# Mutating a nanobody against a McjB C-terminal domain protein

The target was the microcin J25-processing protein McjB C-terminal domain-containing protein from Bacillota.

Target sequence: MKLARKLRLLLGLDKTALLSYLEAFLLLGWARTLLFRKFSKVAPSLGERGQETGRESDSALTPSMWRVAHSIQTVSQYTPWDSKCLVRAIAGMKMLERRGIGSTLYLGTAKDEDGKLIAHAWLRSGSHYISGAEVMDRFVVVDKFAKSAGTRSITEVSHDW

Starting nanobody, numbered sequentially rather than by an antibody scheme: QVQLVESGGGSVQPGESLRLSCQASGRIFRLSSMAWYRQAPGKQRELVARIFPGGMMLYGDSAWGRFTISRDNTRNTVYLQMTSLNVEDTAVYYCNGRRRRSADKTDAQEYWGRGTQVTVSS

Computed backbone of the complex, before any changes:
């Protein structure tokens, strides 16, 4: 692909899309640094342990949820650090929180082919999975964290009519 | 012994809608995650959408906002409502069912339909 085509694609992105990519990049980096801390110190920032947010979604929020899911998935492929499933789930949860959208982070375990314990993290908002869900049915949930980020955005959309 | 039969494919013009259906035989439908994949000529098969037994959904990038996956457990049927179709949506669409009951990979079961052609052309 010629350089001119790549520049045209970048110039075609609106400011909201570009800002969301930058936000994802910074939050993936921030989330990566949390892995240097003890989980007991990180866990309270993930929300209410053992709880889940509601499973219903407001269709007005679907574009925002897509932007978060898309930005995390896309940018994590290009970060200079390893953006593993937990990093993506934490960053995605923070992006949703900043938009007033609640979410639930799941931690699960399974055994690999050699019988060794492996772990995975995934993120849900309403009726949609935001990251990590492609392999989640392989894992047994061992912990979950619900972050309710208020209903201001949902209320404003609903009441503007 | 599980069979997946797709229907609803066909030719449409850009901007039109189609609804795909996939009828599953057998008893495991309620416990399976059901999905639609597609494969365009010369490309790898890609996920369009997946719906889990509890009704939660996972969408591929190309499907967000345009396609809606749903399931009817009483009819053992999964649907894909496609709107705002464009020529890049031309592909064979495949129904997929997958069931995992444990953290052990040896329990994985996956089933594929034969596919239904969707053609978007002016």
């Amino acid at each position: 692909m010629k350089l001119a085509r790549k520049l045209r694609l970048l110039l075609g992105l609106d400011k909201t899309a570009l800002l969301s990519y930058l936000e994802a990049f910074l939050l993936l980096g921030w989330a990566r640094t949390l892995l240097f801390r003890k989980f007991s110190k990180v866990a309270p920032s993930l929300g209410e342990r053992g709880q889940e947010t509601g499973r219903e979604s407001d269709s007005a929020l679907t574009p925002s949820m897509w932007r978060v899911a898309h930005s995390i998935q896309t940018v994590s492929q290009y970060t200079p650090w390893d953006s593993k499933c937990l990093v993506r789930a934490i960053a995605g949860m923070k992006m949703l929180e900043r938009r007033g959208i609640g979410s639930t982070l799941y931690l699960g375990t399974a055994k690999d082919e050699d019988g060794k314990l492996i772990a995975h993290a995934w993120l849900r908002s309403g009726s949609h999975y935001i990251s990590g869900a492609e392999v989640m049915d392989r894992f047994v949930v061992v912990d979950k964290f619900a972050k309710s980020a208020g209903t201001r955005s949902i209320t404003e959309v609903s009441h503007d009519w | 012994q599980v069979q997946l039969v797709e229907s609803g494919g066909g030719s449409v013009q850009p901007g039109e809608s189609l609804r795909l259906s996939c009828q599953a035989s057998g008893r495991i439908f309620r416990l399976s995650s059901m999905a639609w994949y597609r494969q365009a000529p010369g490309k790898q098969r890609e996920l369009v959408a997946r719906i889990f037994p509890g009704g939660m959904m996972l969408y591929g990038d190309s499907a967000w906002g345009r396609f809606t996956i749903s399931r009817d457990n009483t009819r053992n049927t999964v649907y894909l409502q496609m709107t705002s179709l464009n020529v890049e949506d031309t592909a064979v669409y495949y129904c997929n069912g997958r069931r995992r009951r444990s953290a052990d990979k040896t329990d994985a079961q996956e089933y594929w339909g034969r596919g239904t052609q969707v053609t978007v052309s002016s």

All structures and binding changes described here were computed, not measured.

## p.Gly55Asp + p.Leu58Pro

In the binder's CDR2 loop, Gly55 grazed target Ser127, and Leu58 rested against target Ala133 and Glu134. The mutant's predicted affinity decreased sharply, and the starting design remained the parent.

No reliable binding arrangement emerged. Proline restricts the backbone, and aspartate adds charge and bulk where glycine had no side chain, so either could have disturbed the loop.

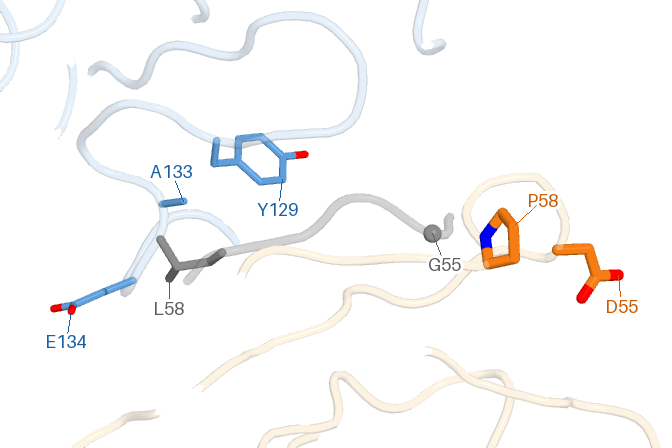
Mutations p.Gly55Asp + p.Leu58Pro laid onto the parent's pose near Tyr129, Ala133 and Glu134, with old side chains gray, new ones orange and target residues blue. The close-ups each come from a single predicted structure, whose polar contacts are dashed; a bond that most other predictions lack is treated as absent in the text.

## p.Phe52Leu + p.Gly55Thr

Binder Phe52, also in CDR2, lay against target Tyr129 and Met136, while Gly55 brushed target Ser127. Of the two designs, the parent was by far the better predicted binder and was kept.

Again, the mutant could not be placed with confidence. The lost aromatic ring may have mattered, or position 55 may need glycine's small size and flexibility.

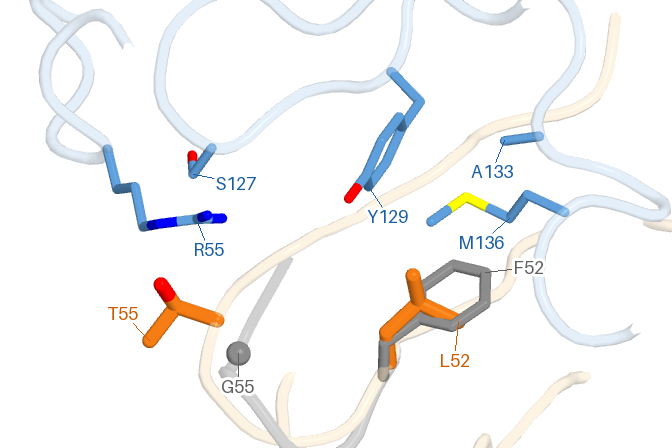
Mutations p.Phe52Leu + p.Gly55Thr with target Ser127, Tyr129 and Met136.

## p.Leu58Phe + p.Ser102Lys

Binder Leu58 contacted target Ala133 and Glu134, whereas Ser102 in CDR3 had no lasting partner. The pair was best regarded as neutral for predicted binding and was not carried forward.

Phe58 kept leucine's contacts and also reached target Tyr129, while Lys102 stayed unengaged. There was apparently room for a ring, but the added contact brought no net gain.

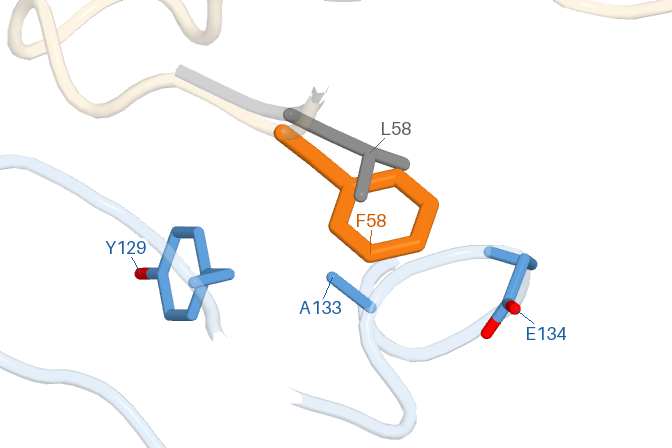
Mutation p.Leu58Phe with target Tyr129, Ala133 and Glu134.

## p.Gly54Asp

Binder Gly54 in CDR2 made no persistent contact with the target. Predicted affinity went up, and this mutant became the parent.

Asp54 formed a salt bridge with Arg55 in a target loop. Since this was the only mutation, the gain belonged to it, most likely because it placed a negative carboxylate beside a positive side chain.

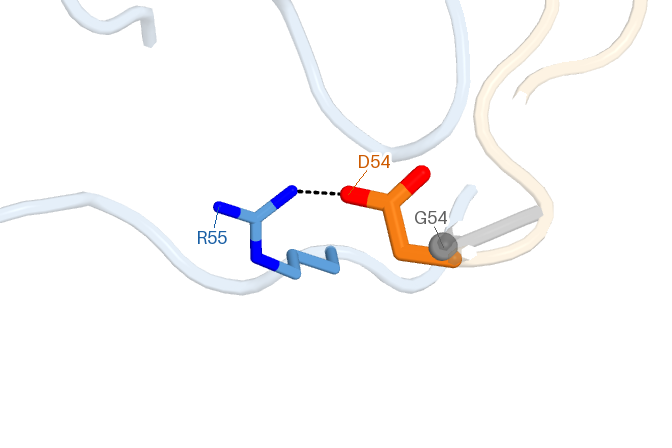
Mutation p.Gly54Asp with target Arg55.

## p.Asp54Glu + p.Met56Thr + p.Arg98Val

Binder Asp54 paired with target Arg55, and Met56 lay across target Arg55, Arg124, Ser127 and Tyr129. In CDR3, Arg98 formed a salt bridge with target Asp137 and a hydrogen bond to the Glu134 backbone, close to the like-charged Arg138. When these mutations were introduced, predicted affinity fell, so the parent stayed.

Glu54 preserved its salt bridge, and Thr56 hydrogen-bonded to target Arg55 while retaining the neighboring contacts. Val98 only skimmed target Asp137, which paired with binder Arg100 instead. Losing Arg98 was a plausible cause, though not an isolated one.

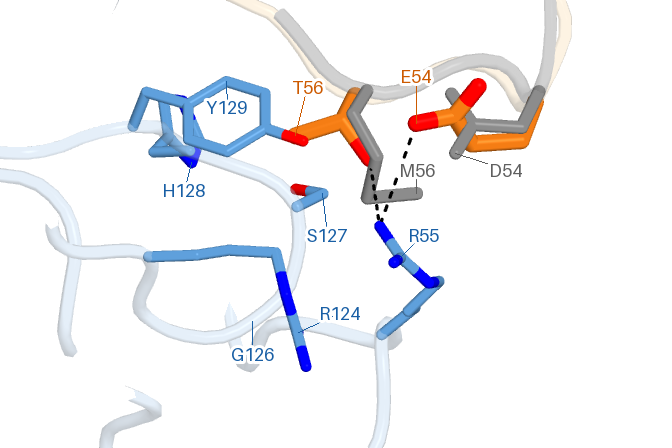
Mutations p.Asp54Glu + p.Met56Thr with target Arg55, Arg124, Ser127 and Tyr129.

## p.Arg98Gln

Binder Arg98 engaged target Asp137 and the Glu134 backbone, with target Arg138 nearby. The mutant's computed affinity decreased greatly, and the parent was retained.

Gln98 made only slight contact with target Asp137. Glutamine is polar but shorter and uncharged, so arginine's reach and charge probably outweighed any repulsion from target Arg138.

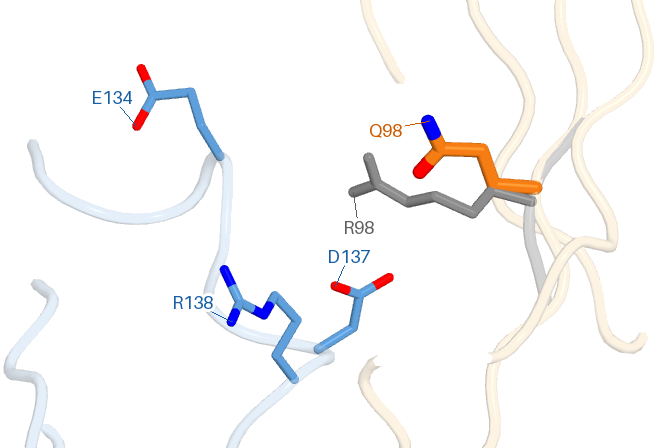
Mutation p.Arg98Gln with target Glu134, Asp137 and Arg138.

## p.Leu58Ile

Binder Leu58 sat against target Ala133 and Glu134. Between parent and mutant, the better predicted binder was the parent, which was kept.

Ile58 held those contacts and added target Tyr129, and binder Arg50 gained a salt bridge with target Glu134. The contacts therefore did not explain the decline. Isoleucine branches closer to the backbone than leucine, which may have suited this position less well.

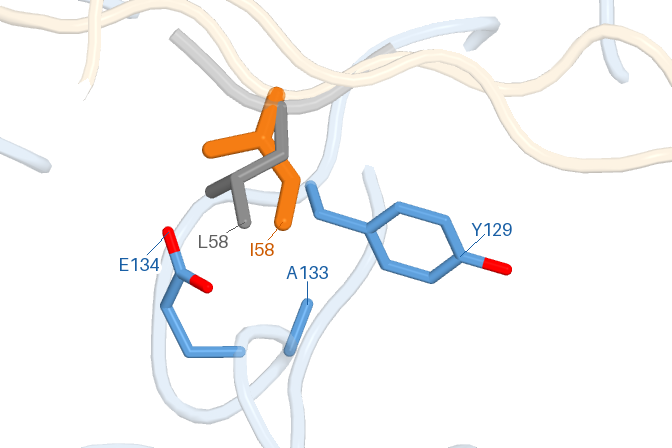
Mutation p.Leu58Ile with target Tyr129, Ala133 and Glu134.

## p.Arg98Gly

The parent's Arg98 bonded to target Asp137 and the Glu134 backbone. This mutation amounted to a downgrade in predicted binding and was dropped.

Gly98 had no stable contact, and the binder shifted on the target. As with glutamine, the missing salt bridge was a likely cause, although the contacts did not explain why glycine cost less.

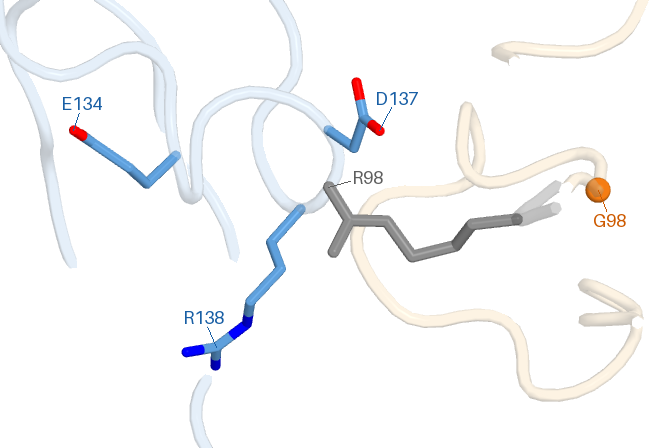
Mutation p.Arg98Gly with target Glu134, Asp137 and Arg138.

## p.Phe52Tyr + p.Tyr59Asn + p.Arg100Val

In CDR2, binder Phe52 touched target Tyr129 and Met136, and Tyr59 leaned on target His128. In CDR3, Arg100 lay against target Arg138 and hydrogen-bonded to the backbone of Asp137 and Arg138. Modelled affinity moved up, making this mutant the parent.

Tyr52 kept the ring contacts and added a hydrogen bond to the backbone of target Ala133. Asn59 only brushed target His128, and Val100 settled against target Asp137. Removing a positive charge beside target Arg138 may have helped, but no single mutation could be credited.

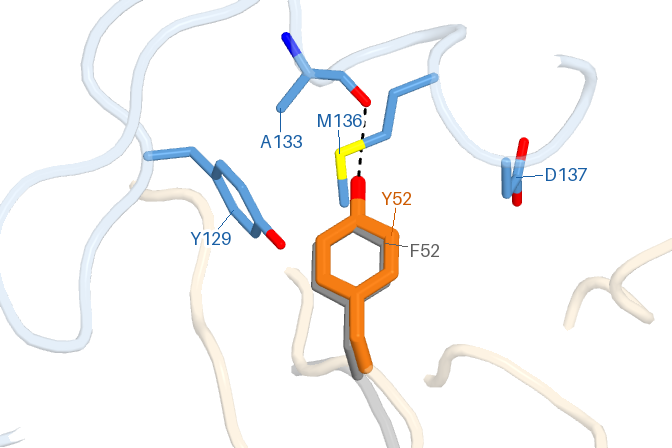
Mutation p.Phe52Tyr with target Tyr129, Ala133 and Met136.

## p.Tyr52Phe + p.Ala108Val

Binder Tyr52 contacted target Tyr129, Met136 and the Ala133 backbone, while Ala108 in CDR3 had no regular partner. With both mutations in place, predicted affinity rose, and the mutant took over as parent.

The restored Phe52 lost the hydrogen bond but kept the ring contacts, suggesting that the hydroxyl was dispensable. Val108 just reached target Arg138, and binder Lys105 gained a backbone hydrogen bond to Arg138 and close contact with it and Phe139. CDR3 may have become better seated, though neither mutation was tested alone.

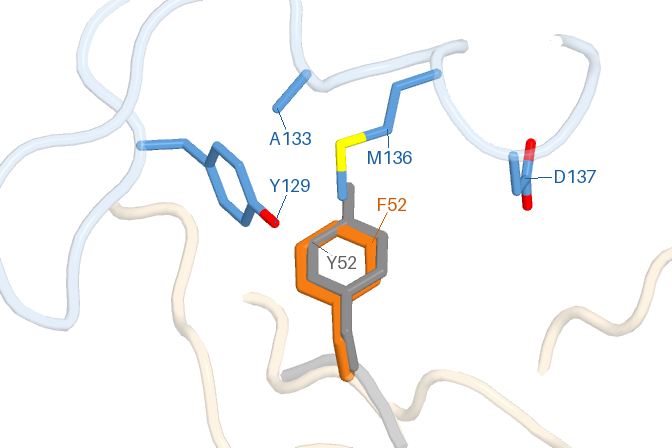
Mutation p.Tyr52Phe with target Tyr129, Ala133 and Met136.

## p.Asp54Ser + p.Leu58Tyr + p.Thr106Val

Binder Asp54 paired with target Arg55, Leu58 met target Ala133 and Glu134, and Thr106 in CDR3 grazed target Lys111 and Arg138. The mutant's expected affinity decreased steeply, leaving the parent in place.

Ser54 lost the salt bridge, Tyr58 added target Tyr129, and Val106 remained peripheral. Binder Arg98 regained a hydrogen bond to the target's Glu134 backbone but fitted less closely against Asp137. Binder Asp61 lost a hydrogen bond to target Trp66, and Lys105 left target Val140. The missing charge at position 54 probably contributed.

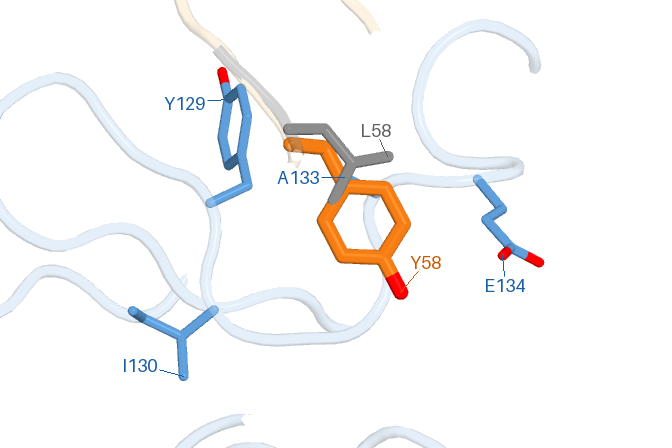
Mutation p.Leu58Tyr with target Tyr129, Ala133 and Glu134.

## p.Met57Leu

Binder Met57 in CDR2 formed backbone-to-backbone hydrogen bonds with target Ser127 and Tyr129 and nestled against Ser127 and His128. Neither design was clearly the better predicted binder, so the parent was kept.

Leu57 preserved the hydrogen bonds and the contact with target His128, giving up only the snug fit against Ser127. This position seemed to work largely through its backbone, which a similar hydrophobic side chain left intact.

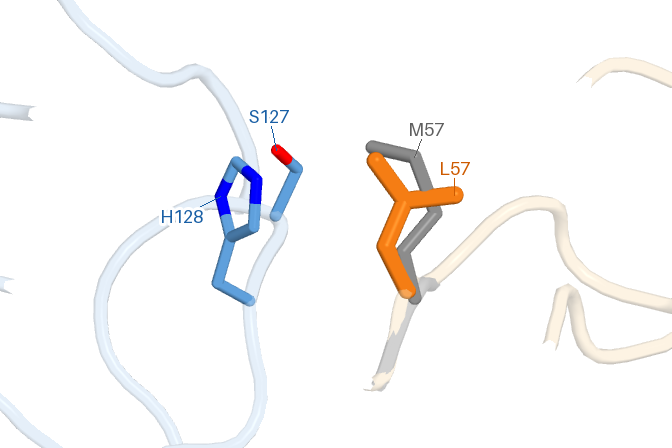
Mutation p.Met57Leu with target Ser127 and His128.

## p.Asp54Glu + p.Leu58Phe + p.Val100Ile

Binder Asp54 bridged to target Arg55, Leu58 adjoined target Ala133 and Glu134, and Val100 touched target Asp137. Together the mutations were a major downgrade in predicted binding and were discarded.

This time Glu54 missed target Arg55 and merely brushed Tyr129. Phe58 again added target Tyr129, and Ile100 stayed against target Asp137. Binder Trp64 and Arg98 gained contacts, but Asp61 and Lys105 lost hydrogen bonds to target Trp66 and Arg138, respectively. Since Phe58 had been tolerated earlier, the broken salt bridge was a likelier culprit, with the longer glutamate apparently a less dependable partner than aspartate.

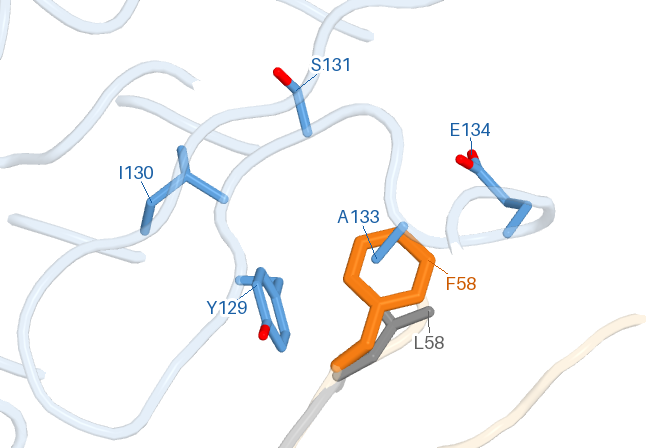
Mutation p.Leu58Phe with target Tyr129, Ala133 and Glu134.

## p.Asn59Thr + p.Arg98Gly + p.Thr106Leu

Binder Asn59 lightly touched target His128, Arg98 paired with target Asp137, and Thr106 skimmed target Lys111 and Arg138. Computed affinity went far down, and the parent was unchanged.

Thr59 remained marginal, while Leu106 pressed against target Lys111, Asp112 and Arg138, and binder Trp64 reached target Thr62. However, Gly98 made no lasting contact, and binder Lys105 lost its hold on target Arg138 and Phe139. The result was consistent with the earlier cost of removing Arg98 alone.

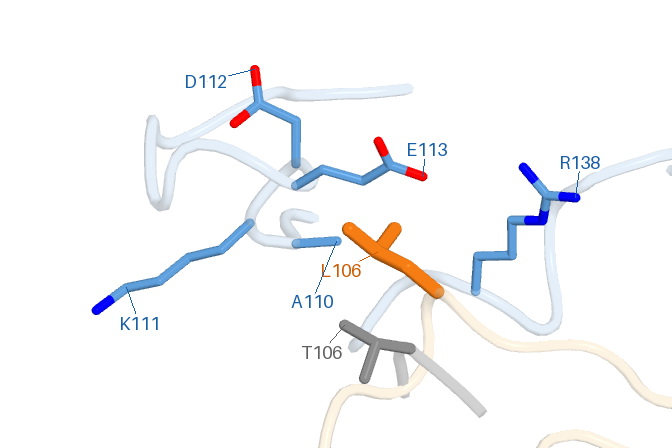
Mutation p.Thr106Leu with target Lys111, Asp112 and Arg138.

## p.Met56Glu + p.Met57Asp

Binder Met56 covered target Arg55, Arg124, Ser127 and Tyr129, and Met57 paired its backbone with target Ser127 and Tyr129. When both acids were introduced, predicted affinity fell heavily, so the parent was retained.

No trustworthy complex was predicted. Despite the nearby target arginines, burying charged groups in place of methionines may have been too costly, or may have disrupted the backbone pairing.

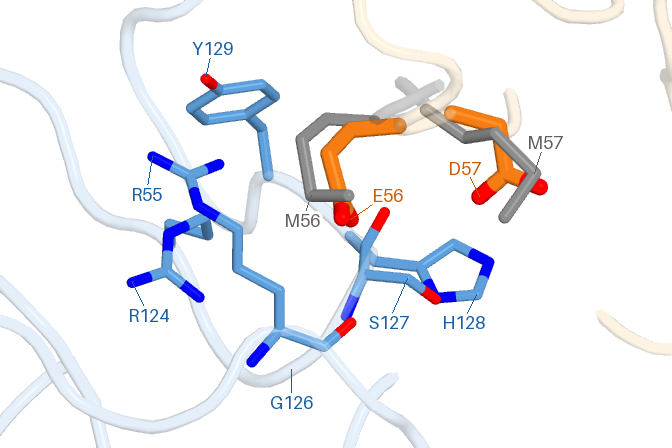
Mutations p.Met56Glu + p.Met57Asp laid onto the parent's pose near target Arg55, Arg124, Ser127, His128 and Tyr129.

## p.Asp54Tyr

Binder Asp54 formed the salt bridge with target Arg55. The mutant's predicted affinity decreased greatly, and it was not adopted.

Tyr54 found no stable partner, the binder shifted, and its Asp61 lost the hydrogen bond to target Trp66. A bulky neutral ring apparently could not stand in for the small acid.

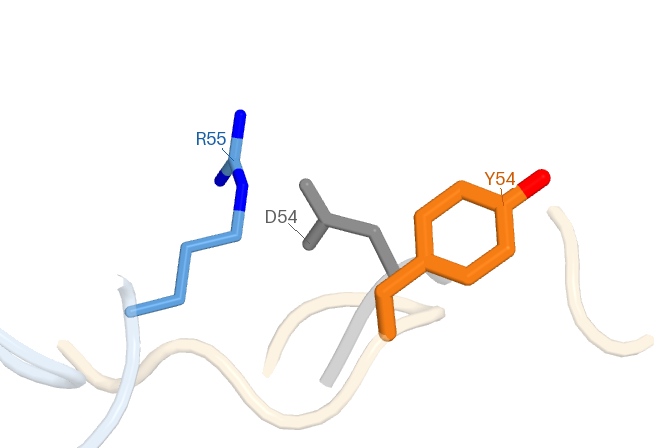
Mutation p.Asp54Tyr with target Arg55.

## The final design

The best design carried p.Gly54Asp + p.Tyr59Asn + p.Arg100Val + p.Ala108Val, with position 52 returned to phenylalanine. It was predicted to bind far better than the starting nanobody, through a confidently modelled interface.

Final sequence: QVQLVESGGGSVQPGESLRLSCQASGRIFRLSSMAWYRQAPGKQRELVARIFPDGMMLNGDSAWGRFTISRDNTRNTVYLQMTSLNVEDTAVYYCNGRRVRSADKTDVQEYWGRGTQVTVSS

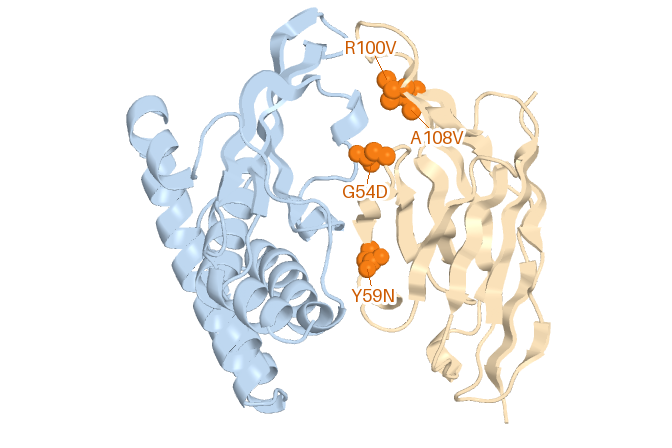
The whole final complex, with the target pale blue, the binder pale orange and side chains that differ from the start as orange spheres.

## What this target wanted from a binder

The predictions favored a salt bridge from each of two binder loops: Asp54 in CDR2 to target Arg55, and Arg98 in CDR3 to target Asp137. Single mutations supported both, and every mutant that replaced either residue fared worse.

Around the target's Ser127 to Met136 segment, they favored hydrophobic CDR2 side chains: an aromatic ring at 52, methionine at 56, methionine or leucine at 57 with its backbone pairing intact, and leucine at 58, where phenylalanine was tolerated in one mutant.

Binder framework residues Asp61 and Trp64 met the target helix bearing Trp66 and His70, and Lys105 lay along target Arg138 to Val140, although none was mutated. Asn59, Val100 and Val108 arrived only in combinations, so their individual worth remained uncertain.

The predictions disfavored replacing binder Asp54 or Arg98 and placing isoleucine at 58. Combinations that replaced Gly55, introduced Leu52 or Pro58, or put acids at both 56 and 57 also fared poorly. Extra contacts alone did not ensure better predicted binding.